User: A tryptophan sits on one strand of this site on bacterial GDP-mannose pyrophosphatase.

The target sequence: MAEQVPLAWQRVGVRHERDYKIFQTRTLDVTDPRNGAPYVRTVIHAPDWVNVVPVTVNDEVVLVRQFRFGTWSNTLEIPGGMLDAGEDALAAASRELEEETGYRPAKVTPLGVSNPNPAIFDNRLHTFLAEGCVRVHDGRPDASEDLQVVVVPRQELRALVTRGEITHSLVLAALLFESWR

The starting 70-residue minibinder: GEEFYEQLEQIKEQILEQIRENLEGEEREEAIDNVEALLEAFFPLIDQAKNPFEAAQTVGSFGDLASQLV

Modelled complex:
């Protein structure tokens, strides 16, 4: 069994190529464990991310709809963002929820951790459940974030997924965590 | 294949258009330089993709990261 798993490659060097402030490109110098051959791999170094499944006092889920350049389309998602330097992930989840939607939770609990894209990113996504959410203002999204707050009965989530209205893989992973908790 | 490189270029041009519409002066020039440098870093990421699914995810990641530079 162990000898049939892929061997870990040896990382012999890391070069910081360009700092974009909120992430960096890096070049890894690696060796193939099968034959010692040298290779070069590009990766993205980024801070950890958070997202949150927010459930209101009326058993509704608070979603956000925003335009995504990668798919060139609007995508129905859950609130989230990056951790600030030194910020606790639970605090970041609460902050992003309120900033984007104006909702404050009564209780926030961890649901799980996932990798946004392990092929090229080195960061993790921390997923939380926010319960007892009530709207305290209209939200103050970042100037570059044009998003619409969408509130749906929690029971409609399954239909949104099965009809293909929620398609973002990291959102689907968060909903899986919530449903299997 | 070559379609993923073309998709990267198309996304880049759309983001550059938004930069030109929304930024001016030194801020605009910095944003353009960052987006173009990021595209060049993404070419080897397409080359590293094991299959079309990974390549498509890589294109999406470029769009997401590049839009944050606006």
């Amino acid at each position: 069994m162990a000898e049939q798993v892929p061997l870990a490659w040896q990382r012999v060097g890391v070069r910081h190529e360009r700092d974009y402030k909120i992430f960096q490109t890096r070049t890894l110098d690696v060796t193939d464990p099968r034959n010692g051959a040298p290779y070069v791999r590009t990766v993205i170094h980024a801070p950890d991310w958070v997202n949150v499944v927010p459930v209101t006092v009326n058993d509704e889920v608070v979603l956000v709809r925003q335009f995504r350049f990668g798919t060139w389309s609007n995508t129905l998602e859950i609130p989230g963002g990056m951790l600030d330097a030194g910020e606790d992930a639970l605090a970041a989840a609460s902050r992003e929820l309120e900033e984007e939607t104006g909702y404050r939770p009564a209780k926030v609990t961890p649901l799980g951790v996932s990798n946004p894209n392990p092929a090229i990113f080195d960061n993790r996504l921390h997923t939380f459940l926010a319960e007892g959410c009530v709207r305290v203002h209209d939200g103050r999204p970042d100037a570059s974030e044009d998003l619409q707050v969408v509130v749906v009965p929690r029971q409609e989530l399954r239909a949104l997924v099965t009809r293909g209205e929620i398609t973002h893989s990291l959102v689907l992973a968060a909903l899986l965590f919530e449903s299997w908790r | 294949g070559e379609e993923f490189y073309e998709q990267l270029e198309q996304i880049k041009e759309q983001i550059l258009e938004q930069i030109r519409e929304n930024l001016e002066g030194e801020e605009r020039e910095e944003a353009i330089d960052n987006v173009e440098a990021l595209l060049e870093a993404f070419f080897p990421l397409i080359d590293q993709a094991k299959n079309p699914f990974e390549a498509a995810q890589t294109v999406g990641s470029f769009g997401d990261l590049a839009s944050q530079l606006v």

How are replacements in the binder judged?

Reply: Each variant is compared with the incumbent, the best design so far. All structures and binding effects here are computed, not measured.

User: A41 touches target T25, S61 target F121, and L65 target F23, I44 and F121. What happens to binding with A41→N, S61→D and L65→F?

Reply: Predicted binding decreases sharply. No reliable pose emerges; polar or charged groups may suit this largely hydrophobic patch poorly.

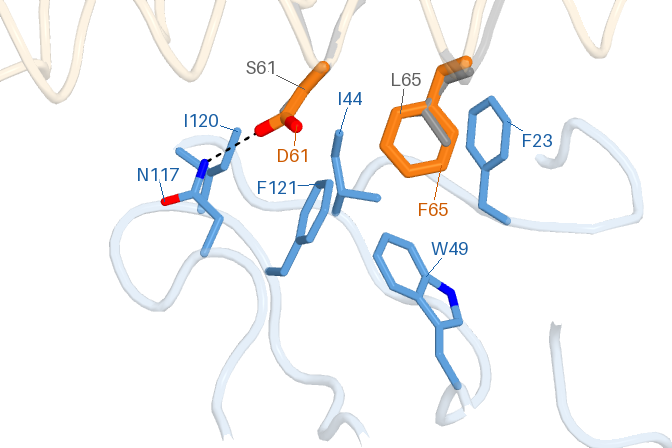
L65→F and S61→D near target F23, I44 and F121, with old side chains gray, new ones orange and target residues blue. The close-ups each come from a single predicted structure, whose polar contacts are dashed; only those that persist from model to model count as bonds in the text.

User: Q18 contacts target F69, L45 target T42, I44 and I120, and D64 grazes target R68. Do Q18→R, L45→F, D64→L and L65→K enhance affinity?

Reply: No, predicted affinity is greatly diminished, and placement is uncertain. Lysine plausibly brings charge into the hydrophobic patch that L65 fills.

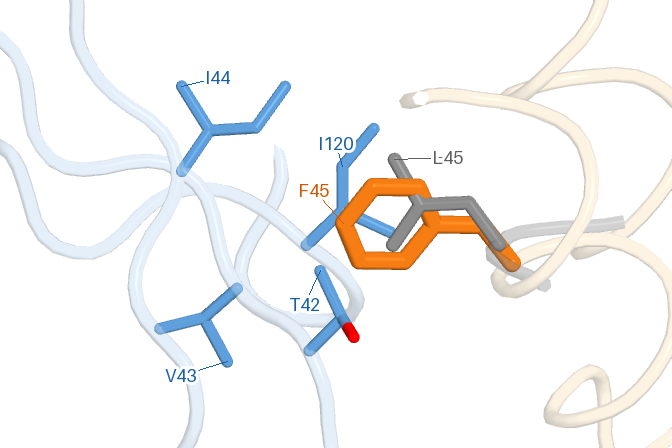
L45→F beside target T42, I44 and I120.

User: G63 skims target F69 and G70, while S67 rests on that phenylalanine. What do L45→Q, G63→Q and S67→A do to affinity?

Reply: They lower predicted affinity. Without a dependable pose, losing leucine's hydrophobic contacts is only a possible cause.

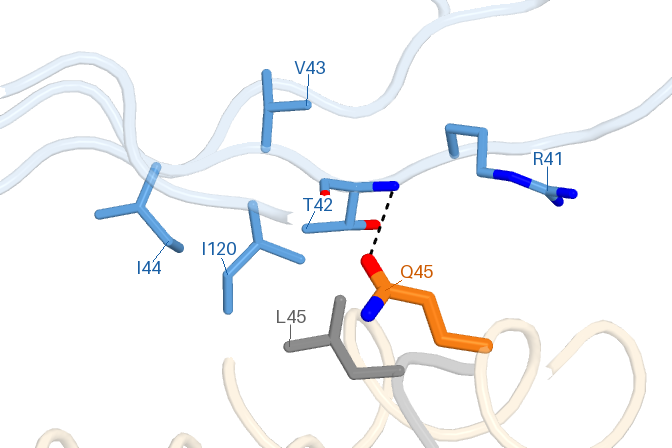
L45→Q beside target T42, I44 and I120.

User: Predict how A41→L, G63→F and D64→Q, facing target T25, F69 and R68 respectively, affect complex formation.

Reply: It is predicted to be strongly disfavoured. The geometry is unresolved, but enlarging two small residues may crowd the interface.

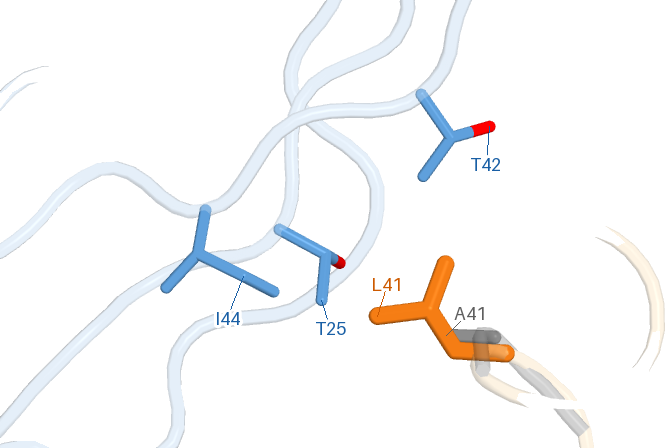
A41→L near target T25, T42 and I44.

User: N34 hydrogen-bonds to target R18 and touches target Y20; F42 meets target I44. What happens with N34→Q, F42→M and D64→N?

Reply: Predicted binding decreases greatly, leaving no trustworthy pose. Glutamine's extra length or the lost aromatic ring might spoil the fit.

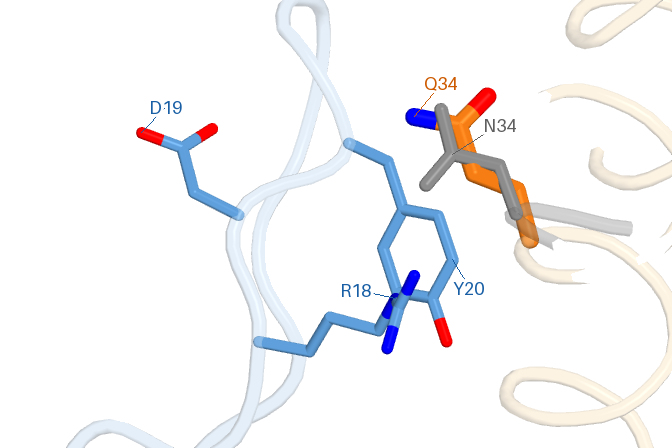
N34→Q beside target R18 and Y20.

User: Q68 lies against target I22. Does Q68→L, together with N34→D and L45→F, enhance affinity?

Reply: No, modelled affinity is diminished. The arrangement is unclear, though phenylalanine may be too bulky at 45.

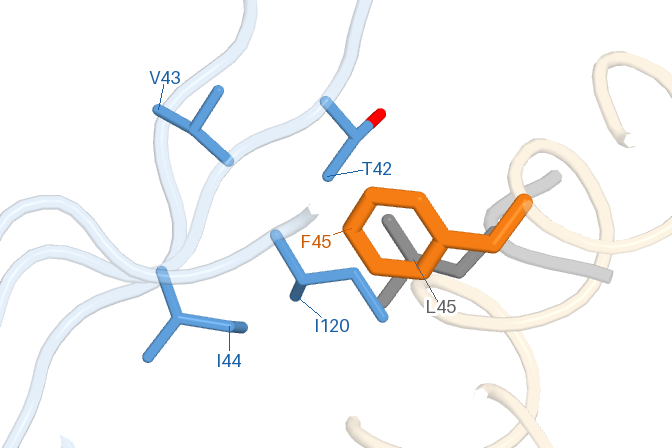
L45→F near target T42, I44 and I120.

User: P44 only brushes target T42. What do N34→D, P44→R and S61→A do to affinity?

Reply: They raise predicted affinity greatly, and this variant becomes the incumbent. D34 forms a salt bridge with target R18, while R44 forms one with target E17 and hydrogen-bonds to target T42. Q48 gains packing on that threonine, although positions 41 and 61 loosen their contacts. Charge pairing probably helps, as may removing proline from helix 2.

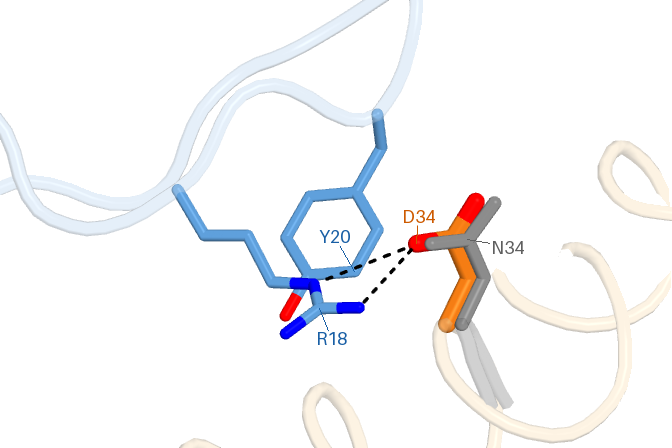
N34→D beside target R18 and Y20.

User: Q14 rests on target W72, and F42 now meets target I44 and I120. Predict complex formation with Q14→W, A41→L, F42→I and L65→M.

Reply: It is predicted to be heavily disfavoured, with no settled pose. Reshaping several hydrophobic contacts together may disrupt their fit.

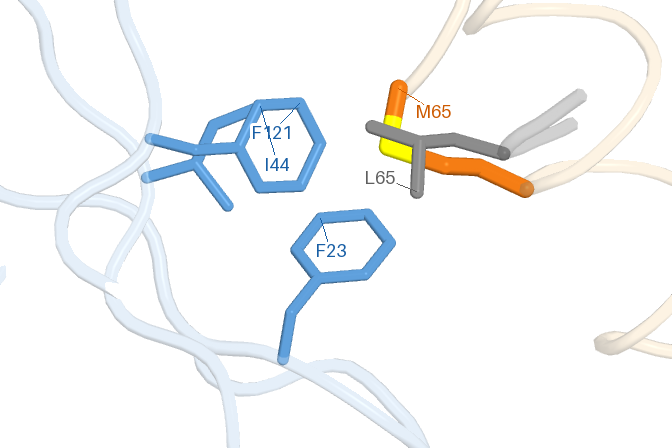
L65→M among target F23, I44 and F121.

User: Q48 lies against target R41 and T42, hydrogen-bonding to the latter's backbone; A61 skims target N117, I120 and F121. What happens with D34→E, Q48→F, A61→R and G63→I?

Reply: Predicted binding decreases steeply. The new contacts are uncertain, but every replacement adds bulk, and phenylalanine lacks glutamine's hydrogen-bonding amide.

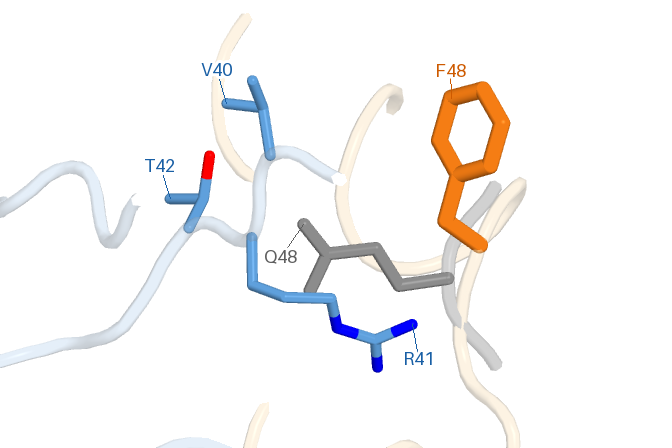
Q48→F near target V40, R41 and T42, with the variant laid onto the incumbent's pose.

User: F4 has no lasting target contact, and A41 now grazes target E17, T25 and T42. Do F4→Y, A41→V, L45→I and L65→M enhance affinity?

Reply: No, predicted affinity is much diminished. V41 meets target T25 and M65 keeps leucine's partners, but neither I45 nor F42 packs against target I44. Valine or methionine may fit poorly despite making contact.

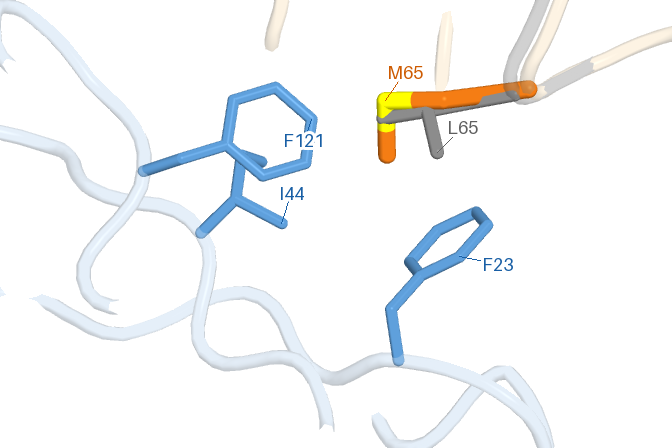
L65→M beside target F23, I44 and F121.

User: D34 pairs with target R18, and S67 touches target F69. What do D34→N, D64→N and S67→G do to affinity?

Reply: Nothing meaningful; predicted affinity holds steady, and the incumbent stays. N34 hydrogen-bonds to target R18, while G67 only skims target F69. The salt bridge at 34 appears dispensable.

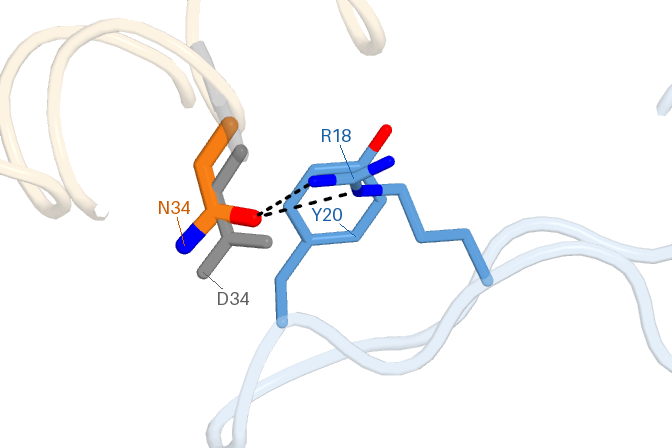
D34→N beside target R18 and Y20.

User: D33 brushes target R18, and A37 rests against it. Predict complex formation with Q14→W, D33→S and A37→Y.

Reply: It is predicted to be essentially unaffected, so nothing carries forward. W14 and Y37 keep their partners, and S33 hydrogen-bonds to target R18. Q18 loses target F69, perhaps offsetting that gain.

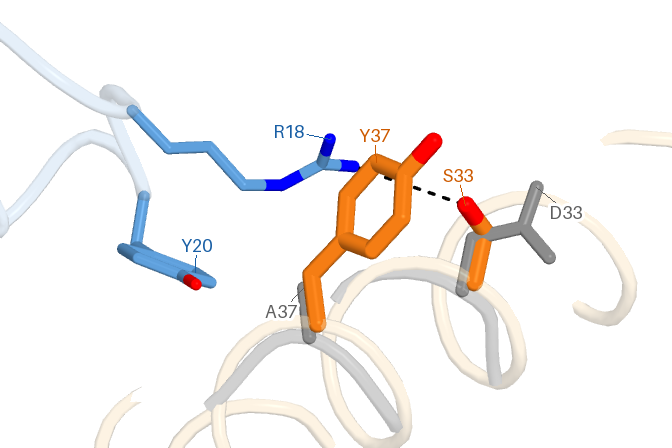
A37→Y and D33→S near target R18 and Y20.

User: Q14 still touches target W72, while A56 lacks a steady partner. What happens with Q14→R, D34→N, A56→Q and D64→N?

Reply: Predicted binding increases, giving a new incumbent. R14 lies on target W72 and N34 hydrogen-bonds to target R18; Q56 and N64 make no lasting contact. Arginine against an aromatic ring could add a cation–π attraction, though its effect is not isolated.

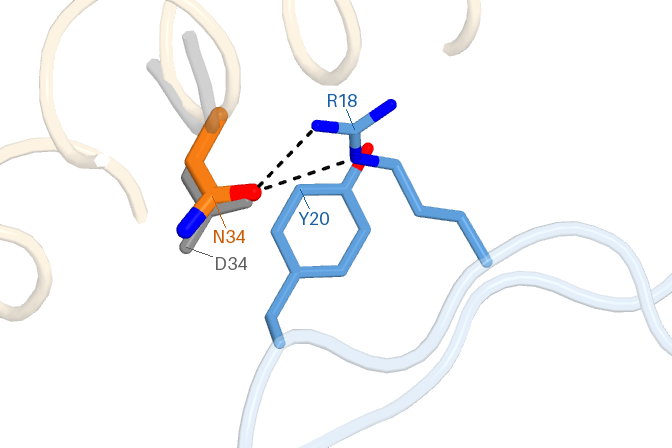
D34→N near target R18 and Y20.

User: E54 grazes target A119, and Q68 still meets target I22. Do N34→D, E54→V, L65→F and Q68→N enhance affinity?

Reply: No, computed affinity is sharply diminished. D34 regains its salt bridge and the others keep their partners, so the contacts do not explain the loss. Phenylalanine may be oversized at 65.

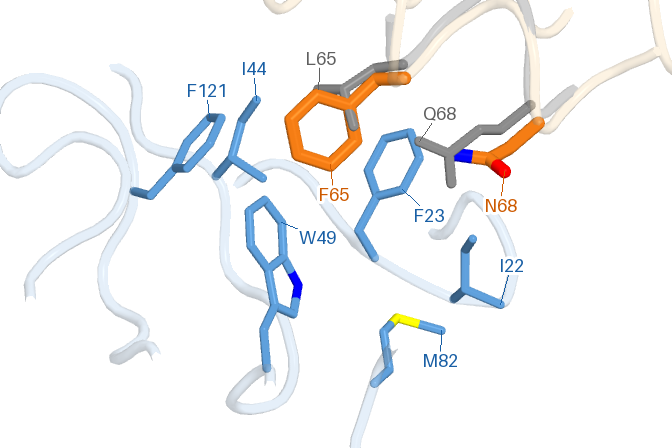
L65→F and Q68→N near target I22, F23, I44 and F121.

User: L38 nestles against target Y20 and F23, with a backbone hydrogen bond to the tyrosine. What do Q18→L, L38→F and L45→T do to affinity?

Reply: They lower predicted affinity greatly, and no convincing pose remains. Crowding at 38 or reduced hydrophobic surface at 45 could contribute.

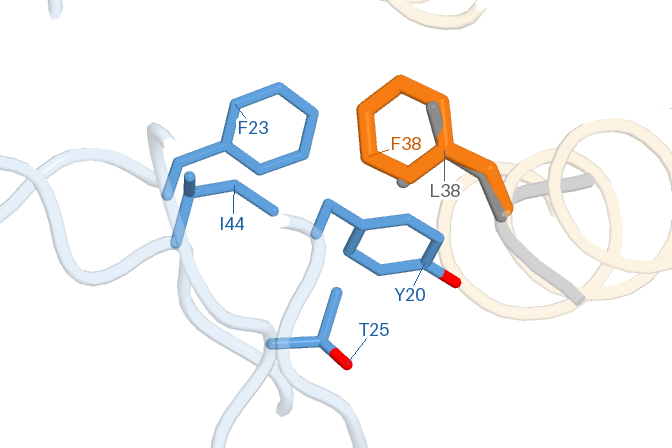
L38→F beside target Y20 and F23.

User: K50, in a loop, has no steady target contact; A61 brushes target I120 and F121. Predict complex formation with L45→I, K50→A, A61→T and S67→G.

Reply: It is predicted to be favoured, and all four replacements enter the incumbent. T61 packs against target F121, I45 retains target T42 and I120, G67 skims target F69, and A50 has no lasting partner. Threonine may fill space that alanine leaves open, although no replacement earns sole credit.

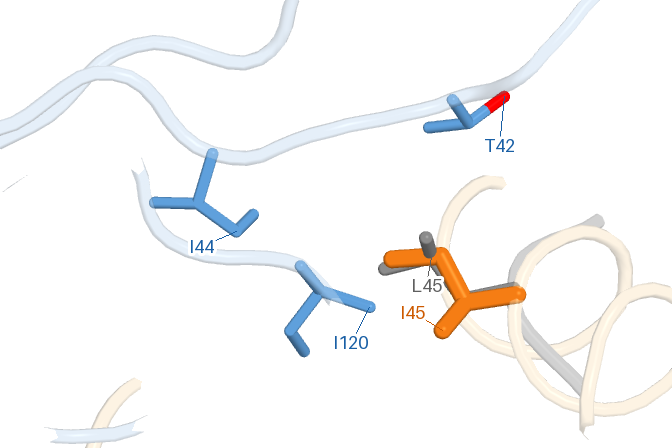
L45→I beside target T42, I44 and I120.

User: R14 touches target W72, R44 engages target E17 and T42, and A31 has no regular partner. What happens with R14→E, A31→N, N34→D and R44→D?

Reply: Predicted binding decreases sharply. E14 keeps its contact and D34 pairs with target R18, but D44 merely grazes target T42. The salt bridges to target E17 and K21 disappear. Aspartate at 44 probably repels the glutamate that arginine attracts.

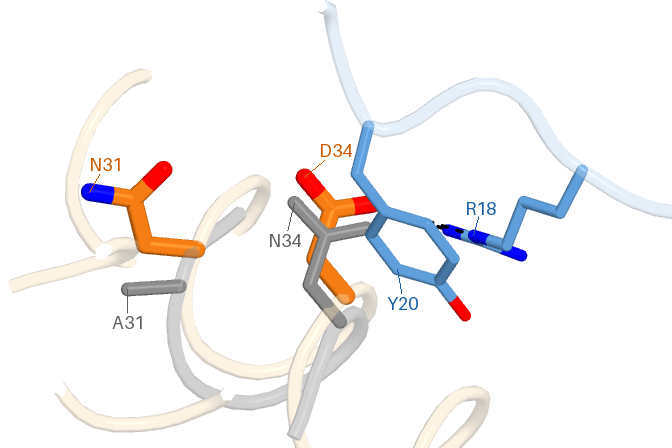
N34→D and A31→N with target R18 and Y20.

User: The incumbent's E30 forms a salt bridge with target K21, and I45 contacts target T42 and I120. Do R14→L, E30→D, A37→S and I45→R enhance affinity?

Reply: No, predicted affinity is greatly diminished. S37 hydrogen-bonds to target R18, and R45 to the backbone of target T42, but R44 loses its bond to that threonine and D30 loses target K21. Aspartate may be too short, and arginine ill-suited beside hydrophobic target I120.

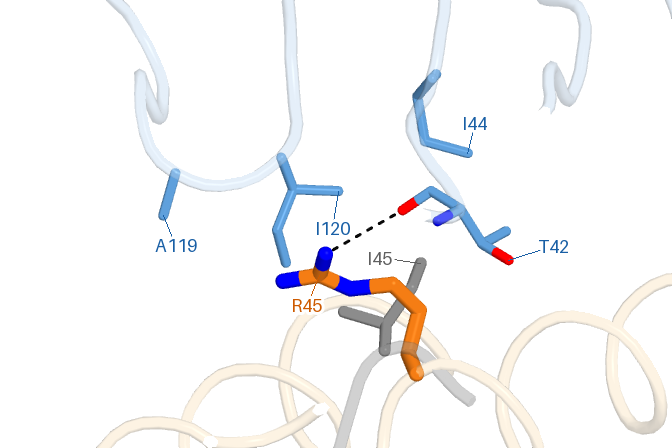
I45→R beside target T42, I44 and I120.

User: Which design is best overall?

Reply: The incumbent carrying Q14→R, P44→R, L45→I, K50→A, A56→Q, S61→T, D64→N and S67→G. It has a confidently modelled interface and is predicted to bind far better than the start.

Its sequence: GEEFYEQLEQIKERILEQIRENLEGEEREEAIDNVEALLEAFFRIIDQAANPFEAQQTVGTFGNLAGQLV

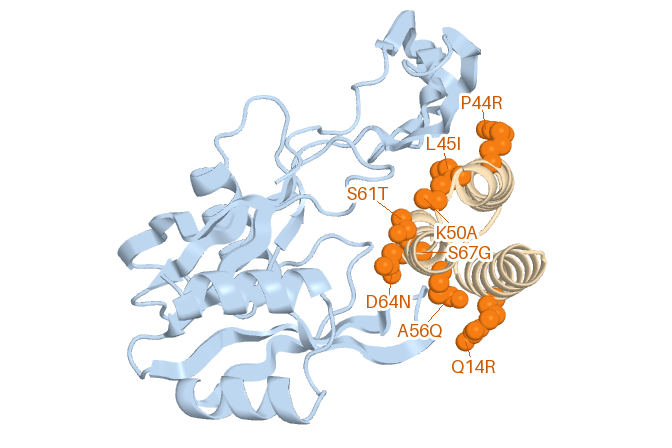
The final complex, with the target pale blue, the binder pale orange and side chains that differ from the start as orange spheres.

User: What does this target want from a binder?

Reply: The predictions favour a closely fitted hydrophobic centre: binder L38, F42, I45, L65 and L69 against target Y20, F23, I44, I120 and F121, with a compact residue such as threonine at 61. Around it, they favour R44 and E30 opposite target E17 and K21, R14 on target W72, Q48 bonding to the backbone of target T42, and asparagine or aspartate at 34 beside target R18.

They argue against enlarging A41 or G63, replacing L65, placing an acid at 44, or putting aromatic, polar or charged side chains at 45. Because the replacements come in groups, each of these preferences remains an inference.